Student: How does a nanobody grip a site where greasy side chains, charged groups and exposed backbone lie side by side? The target is an NTF2 fold domain-containing protein from Flavobacteriia.

Target sequence: MESPLIPKKENAIDYAENILFELYGKEKIQYEKPYQIHLICDYWIMTGTLPKGMKGGTFELVFDSWNGKILILKHGK

Starting nanobody: QVQLQESGGGLVQAGGSLRLSCAASERTLSYYTVGWFRQAPGREREFLAQIDLLFGTIYYAESVKDRTTISRDNAKNTVYLEMNNLNADDTGIYFCAASLGLVLRSSDDYTYWGQGTQVTVSS

Here is the predicted structure of the unmutated complex.
Amino acid sequence: MESPLIPKKENAIDYAENILFELYGKEKIQYEKPYQIHLICDYWIMTGTLPKGMKGGTFELVFDSWNGKILILKHGK
Amino acid sequence: QVQLQESGGGLVQAGGSLRLSCAASERTLSYYTVGWFRQAPGREREFLAQIDLLFGTIYYAESVKDRTTISRDNAKNTVYLEMNNLNADDTGIYFCAASLGLVLRSSDDYTYWGQGTQVTVSS
Repeated sequence: MESPLIPKKENAIDYAENILFELYGKEKIQYEKPYQIHLICDYWIMTGTLPKGMKGGTFELVFDSWNGKILILKHGK
Repeated sequence: QVQLQESGGGLVQAGGSLRLSCAASERTLSYYTVGWFRQAPGREREFLAQIDLLFGTIYYAESVKDRTTISRDNAKNTVYLEMNNLNADDTGIYFCAASLGLVLRSSDDYTYWGQGTQVTVSS
């Protein structure tokens, strides 16, 4: 019937990067690749990878595949 | 945090038009969705329109879409709502709201809210 606004992994990464780059800087987020990204119960769940030798955390981003609503957006936890 | 301030409300004659502004401070709106809502006395808050500032996608409530326009001025970090052919049923407090998302048509979808601006339509 209907389809989600963000149906595929590629769409989810594009949406997420537009937001993450603006909030945290493109260079910082690119250093936190590869991304882990999964669609679970209509929500995209995306995390980065902590660069080698770095402490702290990376980003966590959870958003609705149907309407793009961001439920969780944080970095360093 | 996003701080929002509506302006442009006031007394308007029936058949007239309104143009409301929603200005943001502290942070650019360039990747937010901005929505307009209104609340008449004794009624629930009603969705009017939204614009997704990341991709430019616009949605209107069916009840007002034929006389309503939402637009933006990125340089001023401001979103506008125009509504024509006003009648007494359009009287109420008009709110702008912002959240991260693409299609956000429920008041529960929005995190940041302005304080509202009163619009009163006289007959």

Tutor: It has to cover the greasy parts while giving buried polar groups a partner. Every structure and binding effect here is computed, not measured, and numbering is sequential along each chain. At the start, the binder's Y31 in CDR1 and L54 in CDR2 rest on a target helix, while CDR3 runs along the target's loop from N67 to I70.

Student: Does changing the binder's Y to G at position 31 and L to F at position 102 leave affinity intact?

Tutor: No, predicted affinity drops sharply, and no reliable pose emerges. Y31 lies against the target's E22, while L102 in CDR3 nestles among its I6, Y15 and G68. Glycine removes a contact and phenylalanine may crowd a pocket, so either could be responsible.

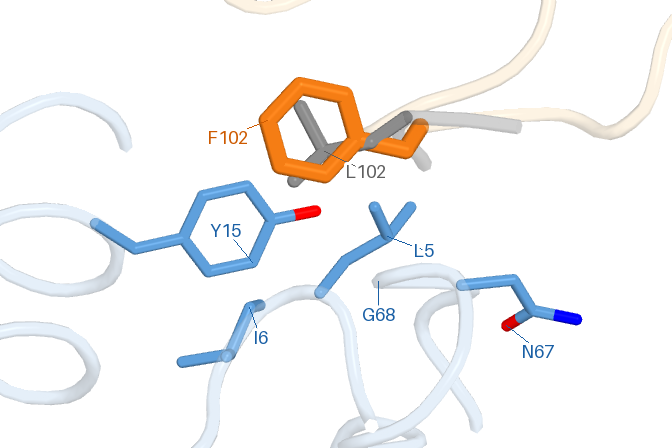
L to F at position 102 near target L5, I6, Y15, N67 and G68, with the old side chain gray, the new one orange and target residues blue. These views use one predicted model apiece and draw its polar contacts as dashes; the description keeps to bonds found in a majority of the models.

Student: Do S to R at position 30 and D to P at position 108 make the association less stable?

Tutor: Yes, it is predicted to be far less stable, with no dependable pose. S30 in CDR1 has no steady contact, but the backbone of D108 hydrogen-bonds to the target's K69. Proline could distort CDR3 there, although the bulky arginine may also contribute.

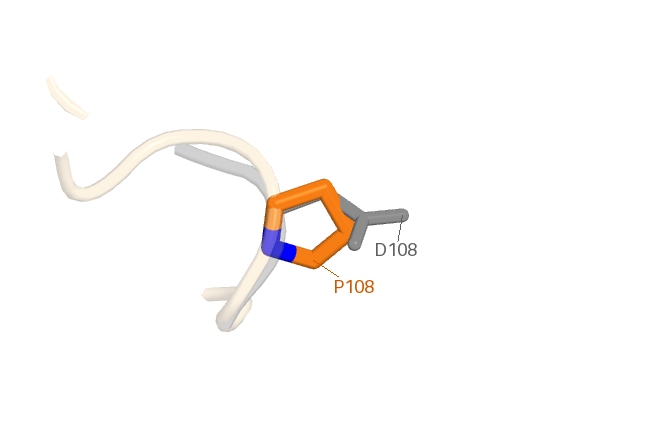
D to P at position 108, laid onto the parent's pose, with no target residue close enough to draw.

Student: Should L to M at position 100 with L to V at position 104 keep, gain or lose binding?

Tutor: It is likely to lose a great deal, and its placement becomes uncertain. In CDR3, L100 touches the target's I70 and pairs with its backbone, while L104 leans on K69. Both replacements are hydrophobic, which suggests that shape matters too.

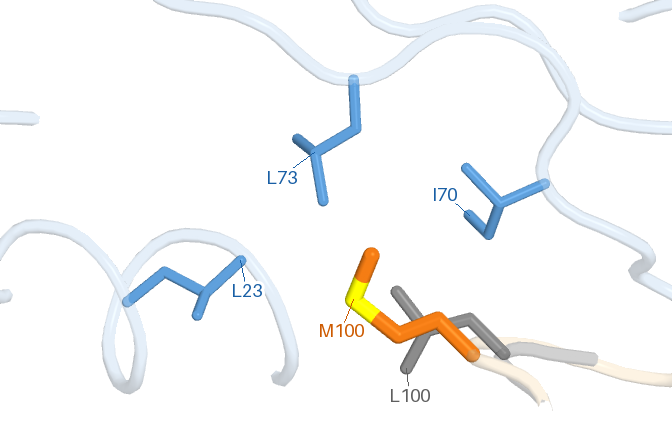
L to M at position 100, laid onto the parent's pose, near target L23, I70 and L73.

Student: How does binding shift, if at all, with F to Y at position 55 and T to N at position 57?

Tutor: It shifts upward in the prediction, and this design becomes the parent sequence. In CDR2, F55 only grazes the target's D14 and Y15, whereas Y55 settles against Y15. Neither residue at 57 makes steady contact. The binder's L102 also takes over contact with target L5 from V103. Closer aromatic packing may help, but neither substitution is tested alone.

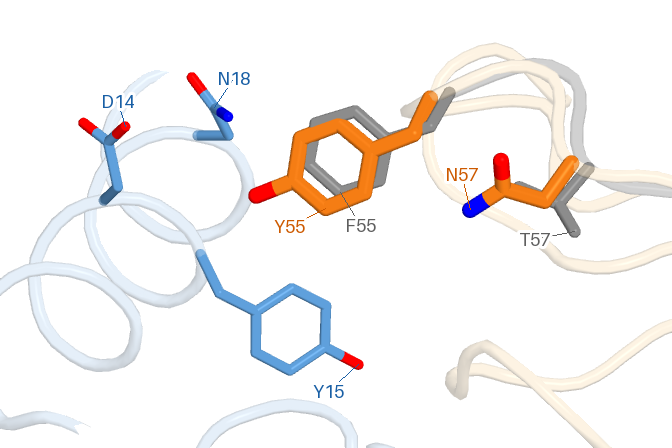
F to Y at position 55 and T to N at position 57, with target D14, Y15 and N18.

Student: Is L to W at position 53 with L to Y at position 54 a downgrade from that parent?

Tutor: Yes, a predicted downgrade. L53 has no steady contact, but W53 reaches the target's Y15, N18 and I19. Y54 trades leucine's contact with N18 for a hydrogen bond to D14. The pose shifts, and the binder loses contacts from Y31 to L23, Y55 to Y15, and L100 to the I70 backbone. The added bulk may displace more than it gains.

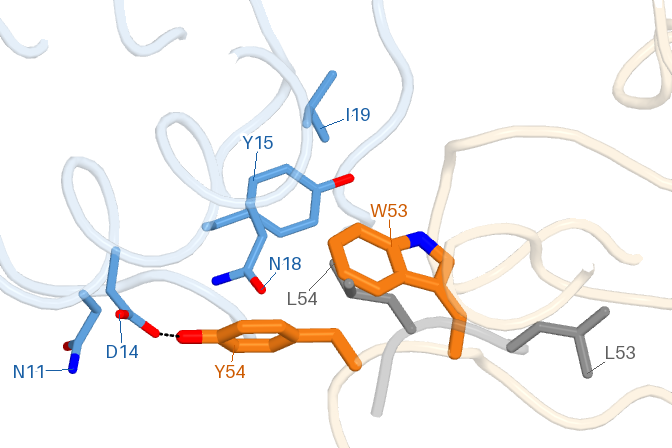
L to W at position 53 and L to Y at position 54, with target N11, D14, Y15, N18 and I19.

Student: Do L to A at position 102 and L to Y at position 104 compromise recognition of the target?

Tutor: Yes, predicted recognition is badly compromised, leaving no trustworthy pose. Alanine probably cannot fill the space that L102 occupies among the target's L5, I6, Y15 and G68, and tyrosine may fit poorly against K69.

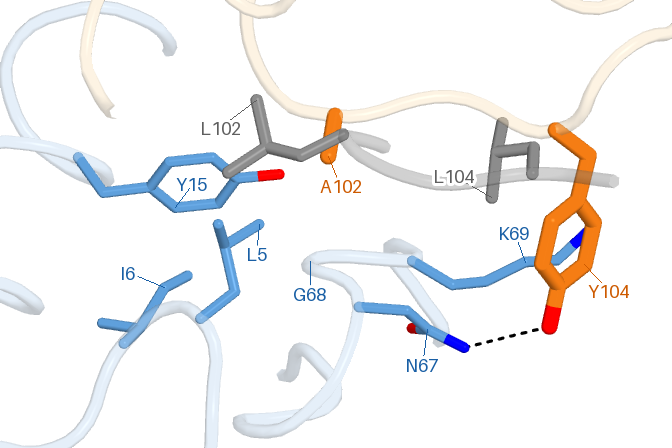
L to A at position 102 and L to Y at position 104, with target L5, I6, Y15, N67, G68 and K69.

Student: Does affinity survive L to Y at position 100 and V to T at position 103?

Tutor: No, computed affinity drops steeply. Y100 touches the target's I19 as well as I70, but loses the backbone bond to I70. T103 keeps valine's backbone bond to N67 without its packing. The binder's Y31 also leaves L23, and Y55 leaves Y15. A larger ring and a more polar neighbour may unsettle how CDR3 sits.

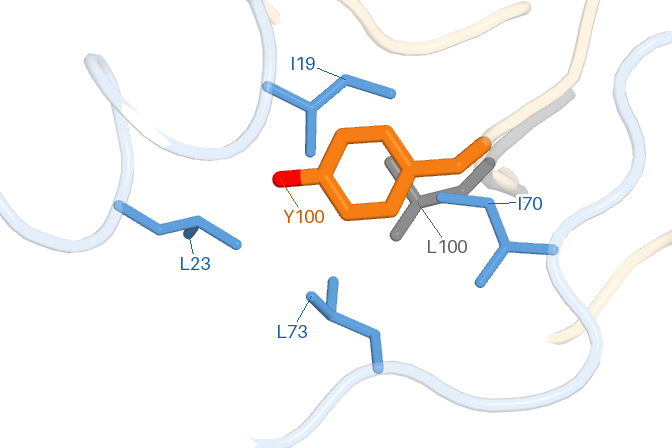
L to Y at position 100, with target I19, L23, I70 and L73.

Student: Do Y to I at position 31 and L to Y at position 54 destabilize the association?

Tutor: No, the modelled association becomes more stable, and this is the new parent sequence. Y31 touches the target's E22 and L23, while I31 adds N18 and I19, suggesting that a compact branched chain fits the helix better. Y54 keeps leucine's contacts with Y15 and N18 and hydrogen-bonds to the backbone of D14 and Y15. The binder's R27 gains a salt bridge and a hydrogen bond with E22, and touches L23.

These gains come despite losing the contact from Y55 to Y15 and the backbone bond from L100 to I70. Y54 also appears in the weaker W53 design, so its context evidently matters.

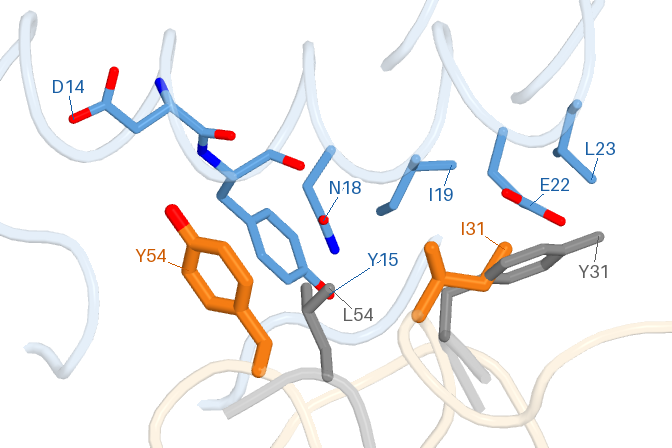
Y to I at position 31 and L to Y at position 54, with target D14, Y15, N18, I19, E22 and L23.

Student: Is T to S at position 28 with S to M at position 30 expected to keep, gain or lose binding?

Tutor: It is likely to lose binding. T28 in CDR1 rests on the target's E22, which serine, lacking the methyl group, hardly reaches. Methionine at 30 only brushes N18, as serine does, so its length adds no firm contact.

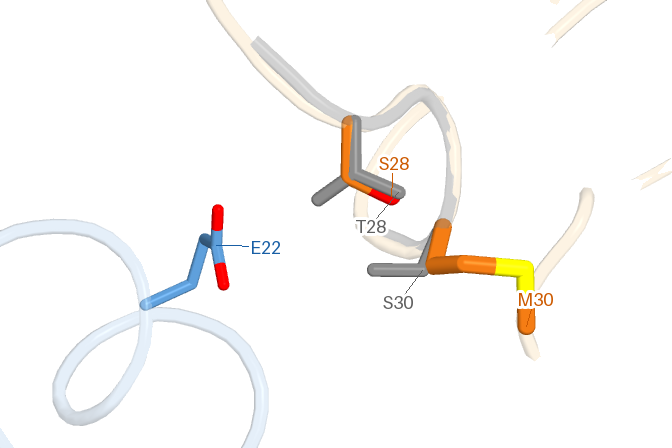
T to S at position 28 and S to M at position 30, with target E22.

Student: Which way does binding move with S to G at position 30 and L to F at position 104?

Tutor: Far downward in the prediction, with no settled pose. S30 has little contact to lose, though glycine could loosen CDR1. Phenylalanine may not match the way leucine lies along the target's K69.

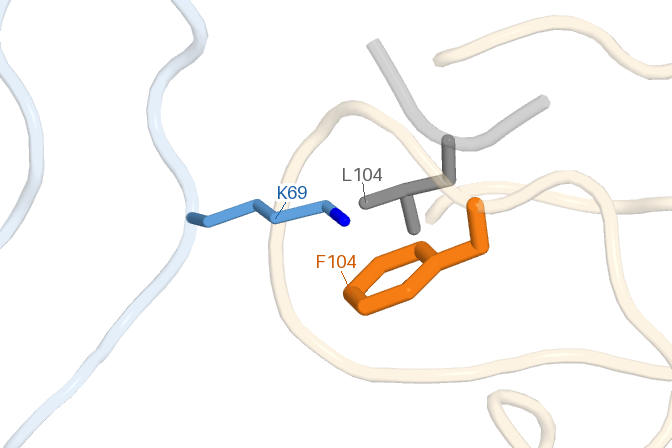
L to F at position 104, with target K69.

Student: Should Y to E at position 55 with L to E at position 102 count as a downgrade?

Tutor: Yes, a large predicted downgrade, without a credible pose. Y55 now only skims the target's L5, I6 and N11, but L102 is surrounded by L5, I6, Y15, N67 and G68. Putting a charge in that largely nonpolar pocket would probably cost hydration with little in return.

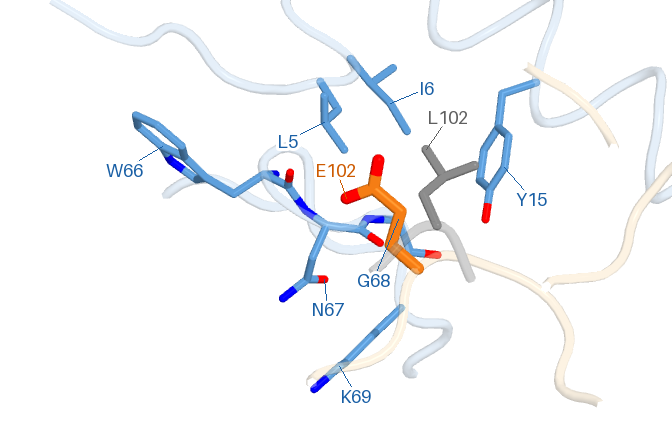
L to E at position 102, laid onto the parent's pose, near target L5, I6, Y15, W66, N67, G68 and K69.

Student: Does recognition suffer with Y to W at position 55 and L to F at position 102?

Tutor: Yes, it suffers heavily in the model. W55 gains firm contact with the target's L5, I6 and Y15, but F102 retains only N67 and loses its backbone bond there. The backbone bond from V103 to N67 and the salt bridge from R27 to E22 also disappear. The two large rings may compete for the space that leucine fills.

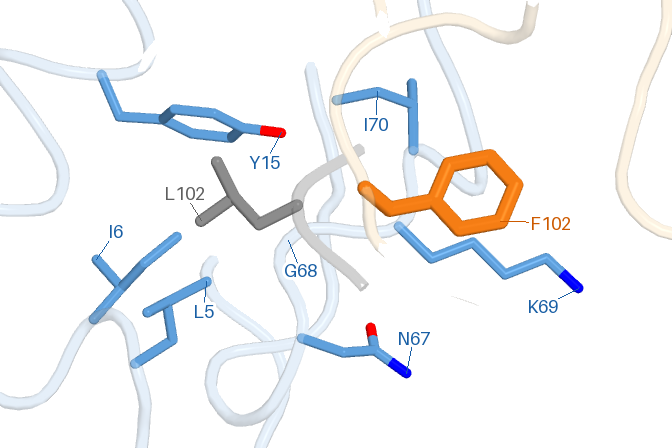
L to F at position 102, with target L5, I6, Y15, N67, G68, K69 and I70.

Student: Is affinity intact after G to Q at position 101 and L to D at position 102?

Tutor: No, predicted affinity falls a long way, and the pose is unresolved. The backbone of G101 hydrogen-bonds to the target's Y15, a close approach that a side chain could obstruct. Aspartate at 102 again offers charge where leucine offers a nonpolar surface.

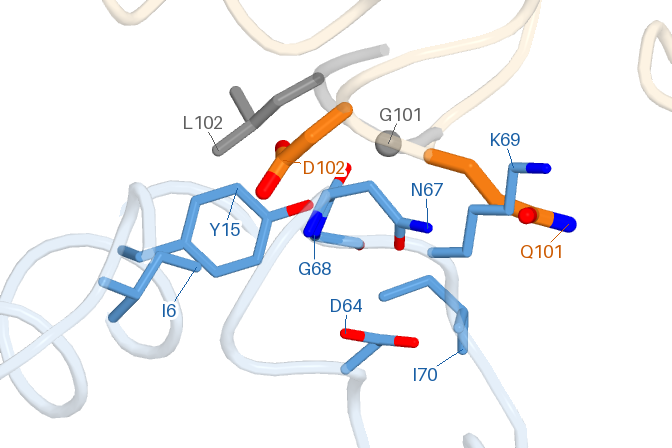
G to Q at position 101 and L to D at position 102, laid onto the parent's pose, near target I6, Y15, D64, N67, G68, K69 and I70.

Student: Do Y to N at position 55 and L to A at position 104 make the complex less stable?

Tutor: Yes, much less stable by prediction, with no convincing pose. Y55 makes only glancing contacts, so I suspect that alanine is too short to cover the hydrocarbon stem of the target's K69, though the paired change leaves that unproven.

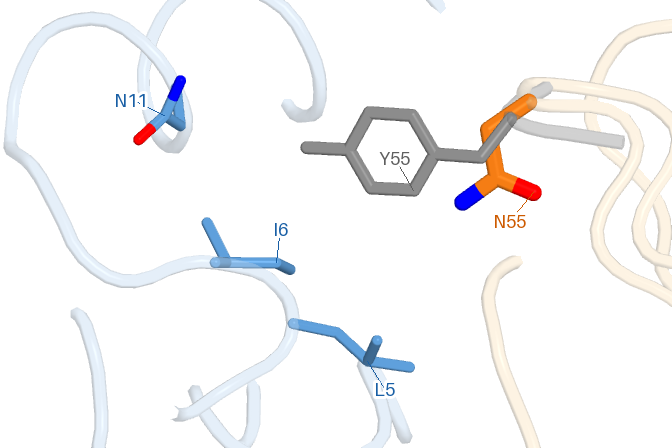
Y to N at position 55, laid onto the parent's pose, near target L5, I6 and N11.

Student: Would T to S at position 28 with S to T at position 30 keep, gain or lose binding?

Tutor: It is likely to keep it, and the parent sequence stays. S28 again loosens contact with the target's E22, and T30 just grazes N18. This design differs from the M30 one only at 30, which points to methionine as the liability there, although the contacts do not show why.

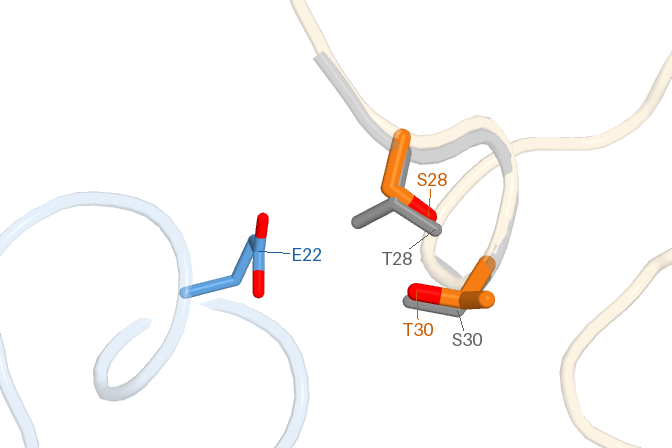
T to S at position 28 and S to T at position 30, with target E22.

Student: How does binding shift with Y to Q at position 54 and L to S at position 102?

Tutor: It shifts strongly downward in the prediction, and no pose is dependable. Glutamine can hydrogen-bond but lacks the ring that Y54 lays against the target's Y15 and N18. Small, polar serine probably leaves the pocket around 102 underfilled.

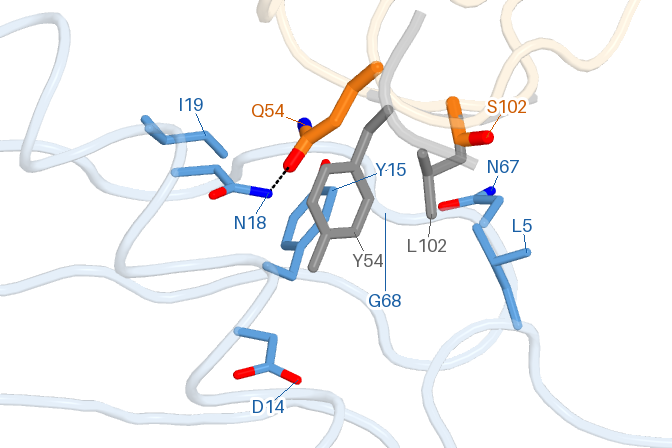
Y to Q at position 54 and L to S at position 102, with target L5, D14, Y15, N18, I19, N67 and G68.

Student: Which design is best overall?

Tutor: The one with Y to I at position 31, L to Y at position 54, F to Y at position 55 and T to N at position 57. Its interface is modelled confidently, and it is predicted to bind far better than the start.

Final nanobody: QVQLQESGGGLVQAGGSLRLSCAASERTLSIYTVGWFRQAPGREREFLAQIDLYYGNIYYAESVKDRTTISRDNAKNTVYLEMNNLNADDTGIYFCAASLGLVLRSSDDYTYWGQGTQVTVSS

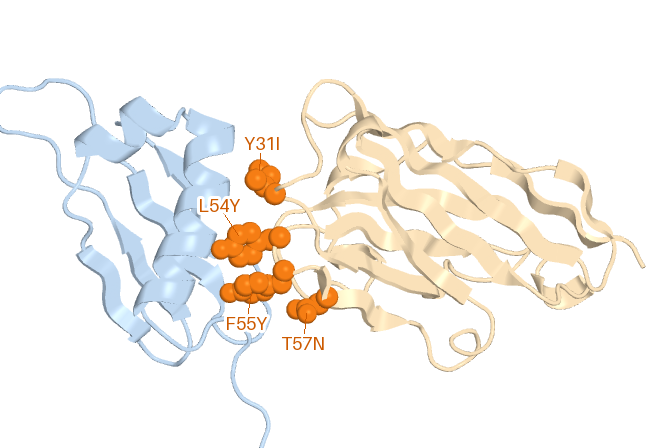
The whole final complex, with the target pale blue, the binder pale orange and side chains that differ from the start as orange spheres.

Student: So what does this target want from a binder?

Tutor: The predictions favor keeping the CDR3 core: L100 against the target's I19 and I70, G101 close to Y15, L102 in the pocket by L5, I6 and Y15, and backbone bonds from 102 and V103 to N67. The binder's L104 and D109 meet K69 with a nonpolar surface and an opposite charge. Along the helix, the favored combination is a branched hydrophobe at 31, tyrosine at 54 for packing and hydrogen bonding, and arginine at 27 for E22. Small hydroxyl side chains suit 28 and 30.

The predictions disfavor methionine at 30, paired bulky rings at 53 and 54, and replacing leucine at 100, 102 or 104. Every design that replaces one of those leucines fares far worse, though each also carries a second substitution that may share the blame.